User: The target is a type II toxin-antitoxin system VapC family toxin from Alphaproteobacteria.

Target sequence: MYFDGTTLITLLADPDRAAAALVGAHRRFTSPLAVIEVLAARPDAGVTEFLDAQGIELRDMPPAHRLVEFAQAEGGADVGRLLHGACAAYYEAEVFVLPPQV

Starting binder: SESDDDEILEAFQEYILRLLELLKKRGVPPFYIRIFADFFLRLLENDPHSAHRRRAREEFRERLRAIADEDEEERRRRAA

Computed backbone of the complex, before any changes:
């Protein structure tokens, strides 16, 4: 399961929700892109501690040609979505979708 | 096409650079900015098509370095 920046920001802000939502999430990982997005939103966040506590691995960005290949196949103008989608696809993972709160 | 590929790559690089400028603006320590710059430089170095993108790689590298160096110099001046 790949975690994008928006998801990490939300989970960091709500530890109880994070604990409940992650129960079924396996092979958790994120990217340097997601980490800088977290820091841009919350510069004082303990993101490293959070990743360690939740067992979320930090993996490398895909090589540039794989990012481009994904963008050509997927299409669209949302660069952030394309980059995160490419990260998930490179490692043959799905993007984790945070369940809506009831 | 290679032209479309270059435009896509440039858009990715601009997105990353804008985020790093925002980190600098938000007061993130230069140490973290340098760590993330190194991560994104590895993205280009591991590209098997890097020969086609040598100029873009060099420009991206220079812009990443400039962001990190400018932030460090500003912090030193404010501390003095």
């Amino acid at each position: 399961m790949y975690f994008d920046g928006t998801t990490l920001i939300t989970l960091l802000a709500d530890p109880d929700r994070a604990a409940a939502a992650l129960v079924g999430a396996h092979r958790r990982f994120t990217s340097p892109l997601a980490v800088i997005e977290v820091l841009a939103a919350r510069p004082d966040a303990g993101v490293t501690e959070f990743l360690d506590a939740q067992g979320i691995e930090l993996r490398d960005m895909p090589p540039a040609h794989r990012l481009v290949e994904f963008a050509q196949a997927e299409g669209g103008a949302d660069v952030g979505r394309l980059l995160h989608g490419a990260c998930a696809a490179y490692y043959e993972a799905e993007v984790f979708v945070l369940p809506p709160q009831v | 096409s290679e032209s479309d590929d270059d435009e896509i790559l440039e858009a990715f690089q601009e997105y990353i650079l804008r985020l790093l400028e925002l980190l600098k603006k938000r007061g993130v320590p230069p140490f973290y900015i340098r760590i993330f710059a190194d991560f994104f430089l590895r993205l280009l170095e591991n590209d098997p098509h890097s020969a086609h993108r040598r100029r873009a790689r060099e420009e991206f590298r220079e812009r990443l370095r400039a962001i990190a160096d400018e932030d460090e110099e500003e912090r030193r001046r404010r501390a003095a």

Advisor: All structures and binding effects here are computed rather than measured, so they may be mistaken.

User: Binder loop residue V28 rests against target P43. I'm tempted to drop V28->I from the panel. Would that mean missing a better binder?

Advisor: No, it is predicted to bind about the same. Isoleucine only grazes P43, so its extra carbon seems to add nothing useful.

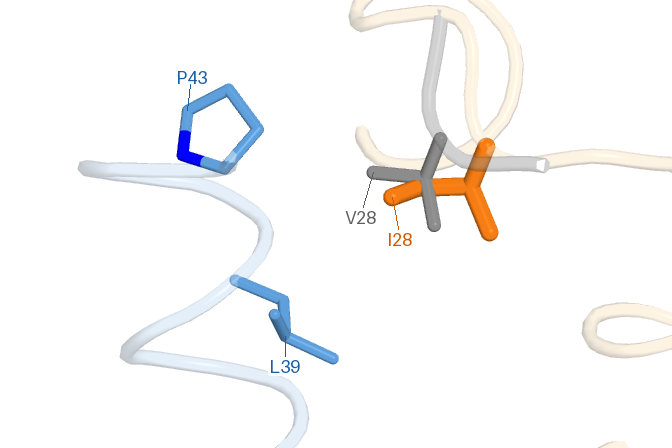
V28->I near target L39 and P43, with the old side chain gray, the new one orange and target residues blue. Dashes in these pictures mark polar contacts in a single prediction; the text follows the consensus of the predictions, so the two can differ.

User: F39, on the binder's second helix, contacts target P32 and L58. Which direction does affinity move with F39->Y?

Advisor: Upward, in the prediction, making this the current lead. The ring keeps P32 and gains a hydrogen bond to the target's M61 backbone. That probably outweighs losses elsewhere, including the salt bridge from binder R42 to target D60.

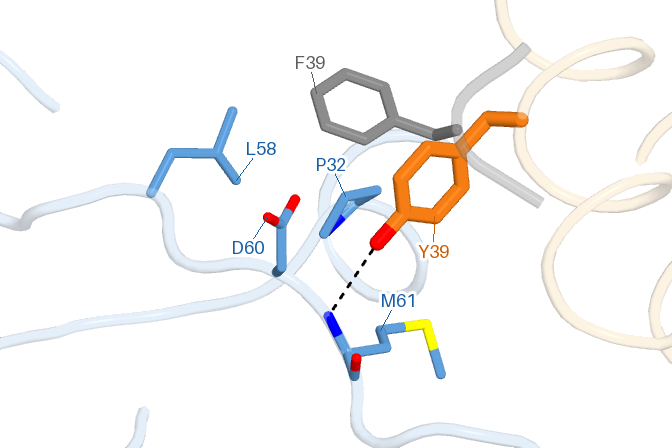
F39->Y with target P32, L58, D60 and M61.

User: Binder D4 has no steady target contact. If the current lead acquires D4->V, where would binding move?

Advisor: Probably nowhere; the prediction stays flat. Valine just brushes target Q72, apparently too peripheral to matter.

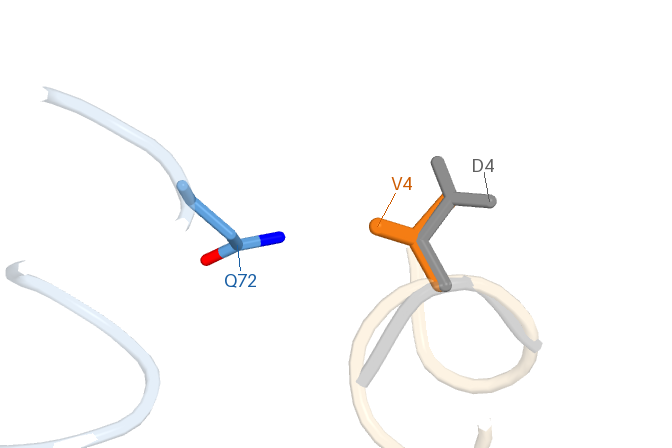
D4->V with target Q72.

User: Binder Y15 touches target L33, V79, G80 and L83 and hydrogen-bonds to E37. Would Y15->L bind better or worse than the current lead?

Advisor: Worse, by prediction. The binder shifts, and leucine meets target L67, A71, V79 and L83. Tyrosine's reach and its bond to E37 likely help set the first helix's position.

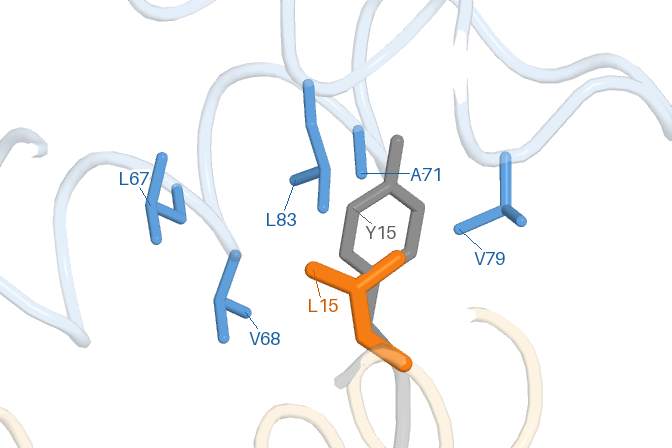
Y15->L, with the old binder laid onto the new pose, beside target L67, V68, A71, V79 and L83.

User: Binder I8 lies against target V68, A71 and Q72. What is the net effect of I8->G?

Advisor: A net loss in predicted binding. Glycine hardly reaches those residues, so it likely gives up hydrophobic burial, and it may also loosen the helix.

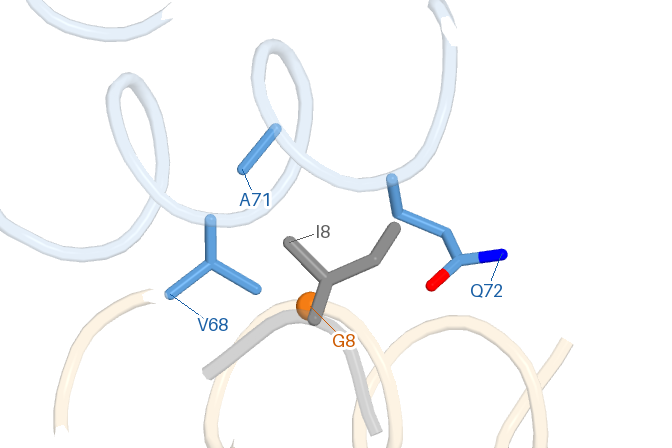
I8->G with target V68, A71 and Q72.

User: Binder A11 grazes target V79, I16 grazes L33 and I36, and L20 grazes I36. Would A11->F + I16->R + L20->E hurt the binder's grip?

Advisor: Yes, predicted binding weakens sharply, and no reliable placement emerges. Two new charges beside a hydrophobic surface could be responsible, as could the bulky ring, but the effects can't be separated.

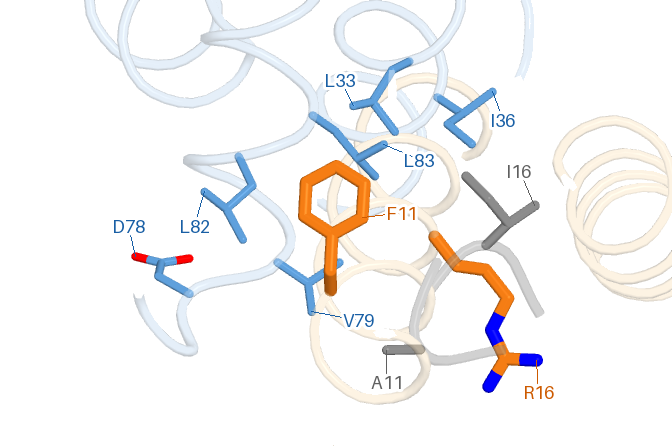
A11->F and I16->R, laid onto the earlier pose, with target L33, I36, D78, V79, L82 and L83.

User: Binder F12 contacts target L67, V68, V79 and L83, L20 skims I36, and F40 covers P32, L33, I36 and M61. I'm tempted to drop F12->L + L20->A + F40->S. Would I miss a better binder?

Advisor: No, drop it; predicted binding falls steeply, leaving the docking uncertain. Shrinking three side chains together plausibly removes too much nonpolar surface, though none can be blamed alone.

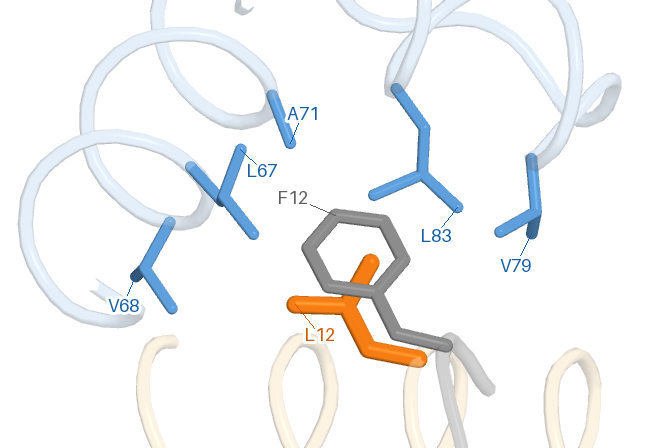
F12->L with target L67, V68, A71, V79 and L83.

User: Besides that F12 patch, binder L19 touches target I36 and E37, and L43 touches M61. Which way does affinity move with F12->N + L19->R + L43->M?

Advisor: Nowhere; the prediction stays put. N12 retains only target L83 and R19 only I36, while M43 keeps M61, adds L67 and forms a backbone hydrogen bond with A64. Binder Y39 loses its bond to M61. Gains may offset losses, and the ring at 12 appears dispensable in this combination.

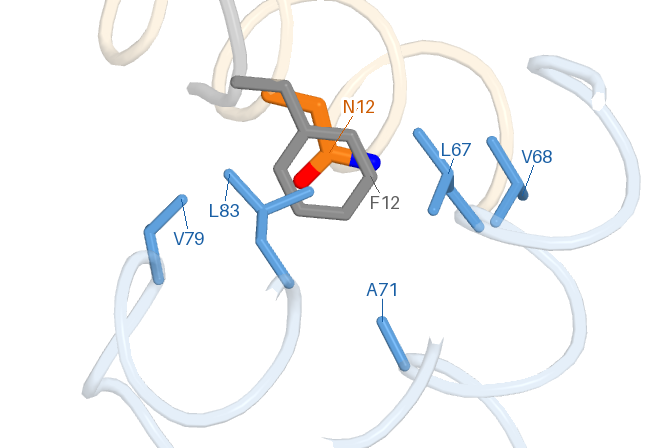
F12->N with target L67, V68, A71, V79 and L83.

User: Binder A11 only brushes target V79. If the current lead acquires A11->G, where would binding go?

Advisor: Probably nowhere, according to the model. Glycine still skims V79, suggesting the methyl contributes little.

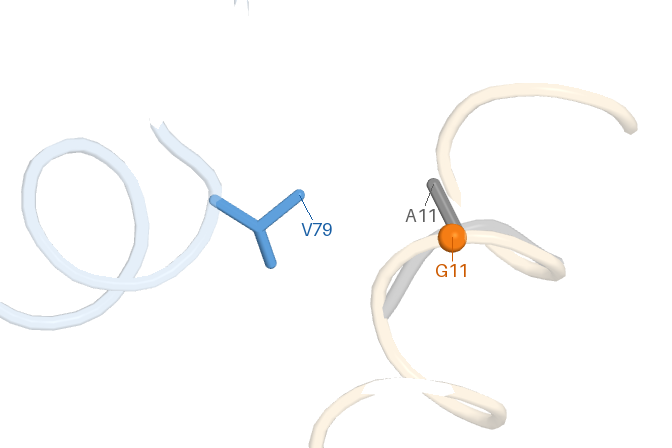
A11->G with target V79.

User: From that same light contact, would A11->I bind better or worse than the current lead?

Advisor: Neither; it is predicted to be about the same. Isoleucine settles against target V79, but binder I8 loses target A71 and Y15 loses L33, perhaps cancelling the gain.

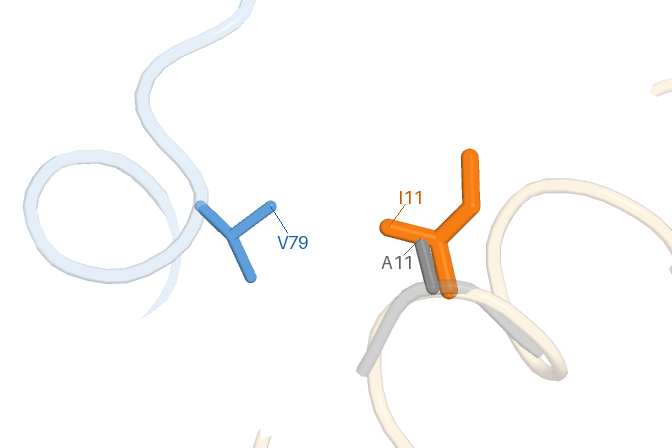
A11->I with target V79.

User: Binder L9 lightly touches target A64 and V68. What is the net effect of L9->R?

Advisor: No net effect is predicted. Arginine leans on V68, presumably through its carbon stem, with its charge free to face water.

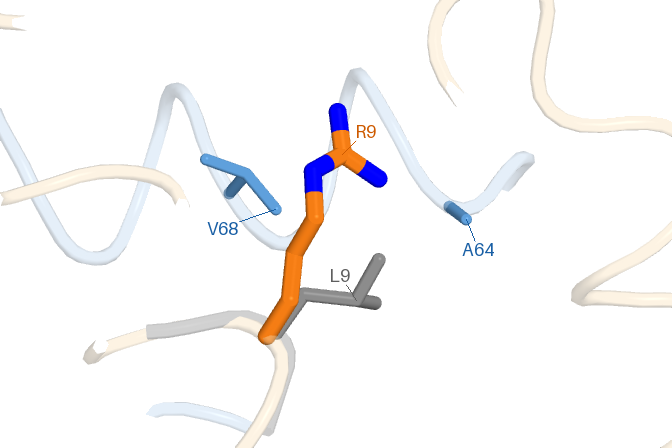
L9->R with target A64 and V68.

User: Binder loop residue P48 has no steady target contact in the current lead. Would P48->V hurt the grip?

Advisor: No, predicted binding improves, and this becomes the current lead, carrying F39->Y with it. Valine makes no steady contact either, so the interface doesn't explain the gain; a change in loop shape is one possibility.

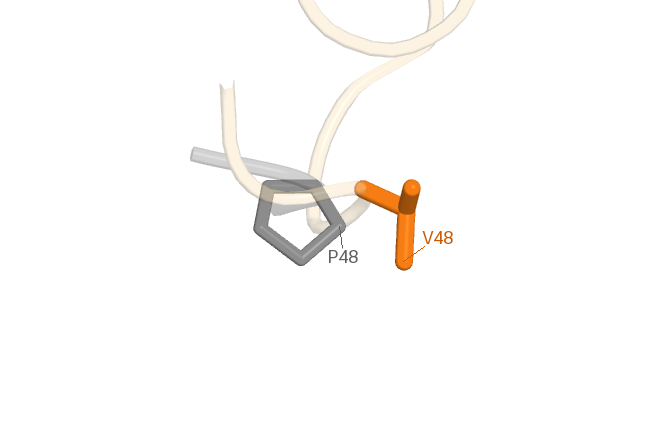
P48->V, with no target residue close enough to draw.

User: Binder F36 sits on target V35, I36 and L39. I'm tempted to drop F36->Y. Would that mean missing a better binder?

Advisor: No, expected binding is about the same. Tyrosine keeps I36 and L39 but loses V35, and its hydroxyl finds no target partner. Either ring seems adequate.

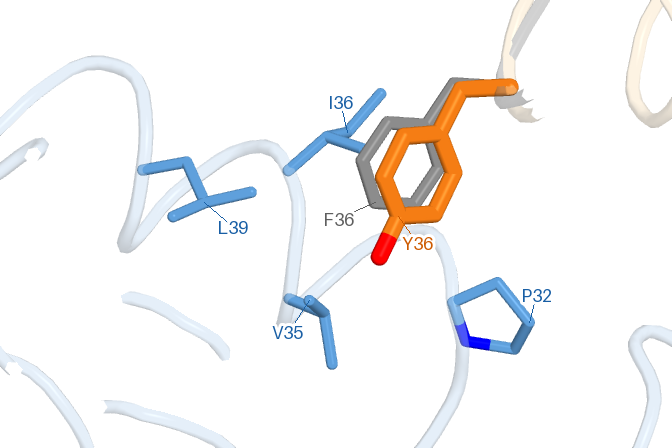
F36->Y with target P32, V35, I36 and L39.

User: Binder F12 now touches target L67, V68, A71, V79 and L83. Which direction does affinity move with F12->D?

Advisor: Steeply downward in the prediction, with no dependable binding mode. Since similarly sized, neutral asparagine is tolerated in combination, the likely problem is burying a negative charge in this hydrophobic patch.

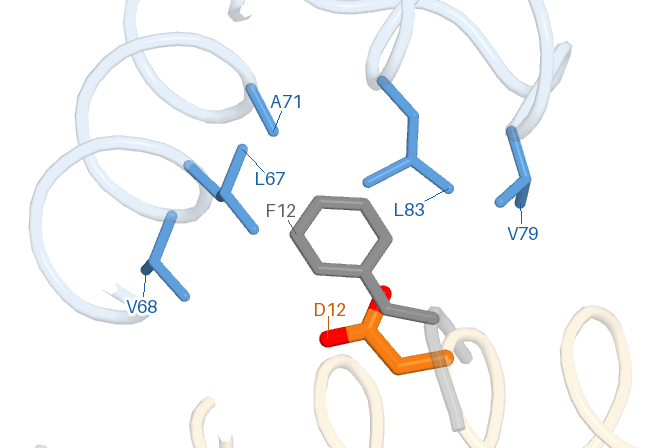
F12->D, laid onto the earlier pose, with target L67, V68, A71, V79 and L83.

User: Binder I8 now contacts target V68 and Q72. If the current lead acquires I8->M, where would binding move?

Advisor: It is expected to stay flat. Methionine keeps V68 and trades Q72 for A71, apparently supplying the nonpolar bulk that glycine lacks.

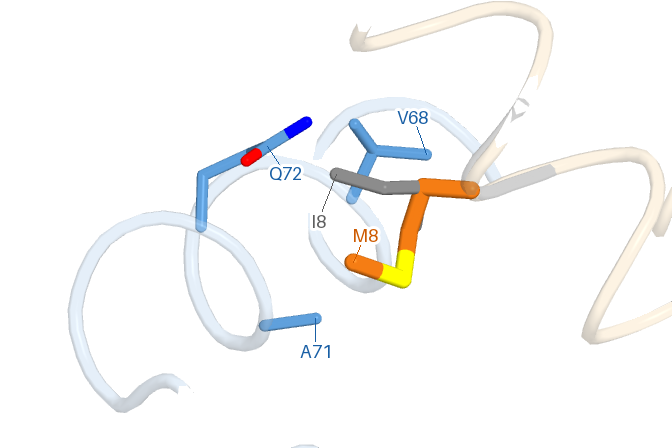
I8->M with target V68, A71 and Q72.

User: Along with those I8 contacts, binder I16 grazes target L33 and I36, and L19 meets I36 and E37. Would I8->M + I16->M + L19->E bind better or worse than the current lead?

Advisor: Far worse, by prediction, and the complex can't be placed reliably. I8->M alone is neutral, so suspicion falls on the others. Glutamate at 19 could repel target E37, which fits arginine being tolerated there, but I16->M isn't excluded.

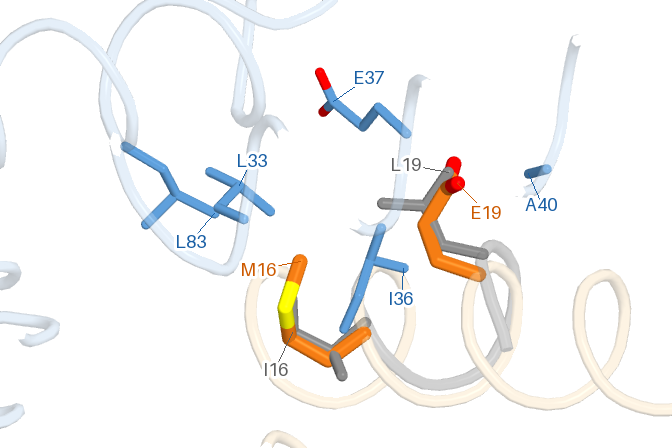
L19->E and I16->M with target L33, I36, E37, A40 and L83.

User: Binder F40 nestles among target P32, L33, I36 and M61. What is the net effect of F40->Y?

Advisor: A large net loss in predicted binding. Tyrosine holds no steady target contact. This snug nonpolar site probably offers neither room nor a partner for a hydroxyl, unlike the site around binder position 39.

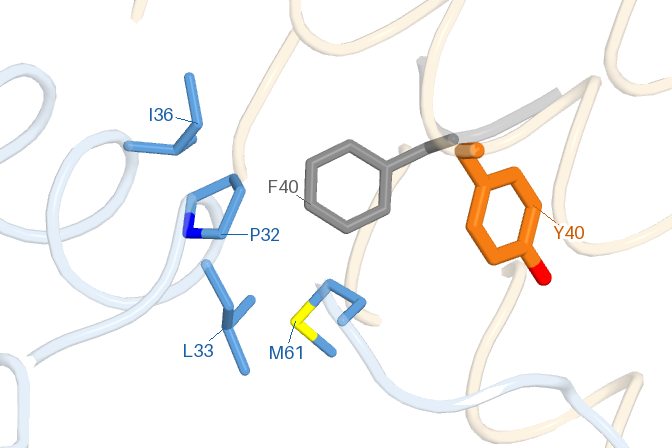
F40->Y with target P32, L33, I36 and M61.

User: Binder F12 covers target L67, V68, A71, V79 and L83, L23 touches I36, L39 and A40, and Y32 has no steady contact. Would F12->I + L23->M + Y32->I hurt the grip?

Advisor: No, it is predicted to improve it, giving a new current lead. I12 keeps only target L83, M23 preserves leucine's contacts, and I32 brushes L39. Binder L9 gains target V68, V28 gains L39, and Y39 hydrogen-bonds to D60. The helices may seat better, but no single mutation can take the credit.

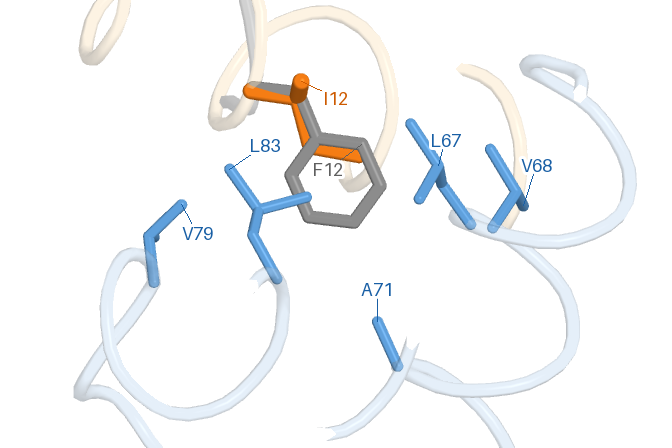
F12->I with target L67, V68, A71, V79 and L83.

User: Which design is best overall?

Advisor: That last variant, which carries F12->I + L23->M + Y32->I + F39->Y + P48->V. It is predicted to bind far better than the start, with a confidently modelled interface.

Final binder: SESDDDEILEAIQEYILRLLELMKKRGVPPFIIRIFADYFLRLLENDVHSAHRRRAREEFRERLRAIADEDEEERRRRAA

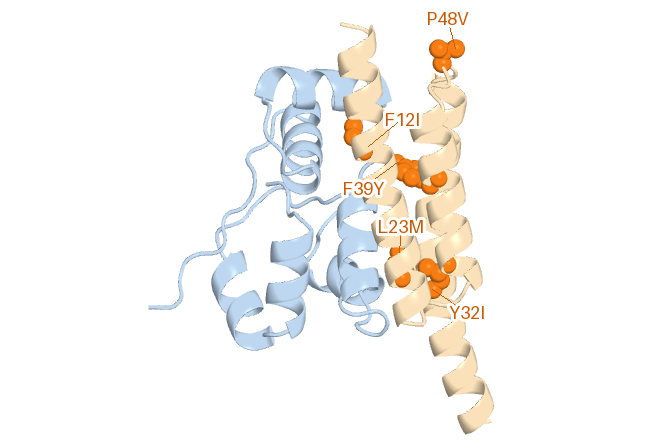
The final complex, target pale blue and binder pale orange, with side chains that differ from the start as orange spheres.

User: What does this target want from a binder?

Advisor: The predictions favor a hydrophobic face with a few well-placed hydrogen bonds. On the binder's first helix, that means nonpolar bulk at 8 against target V68, tyrosine at 15 reaching E37, and nonpolar side chains at 19 and 23 along I36 to A40. Position 12, near target L83, can be smaller than phenylalanine, at least alongside other mutations.

On the second helix, they favor an aromatic ring at 36 over target I36 and L39, tyrosine at 39 bonding to the M61 backbone, and phenylalanine at 40. Valine is preferred over proline at 48, for unclear reasons. Binder R26, R57, R61 and R65 add polar contacts in the final model, though none is tested by mutation.

They disfavor glycine at binder position 8, aspartate at 12, leucine at 15, tyrosine at 40 and, less certainly, glutamate at 19 beside target E37.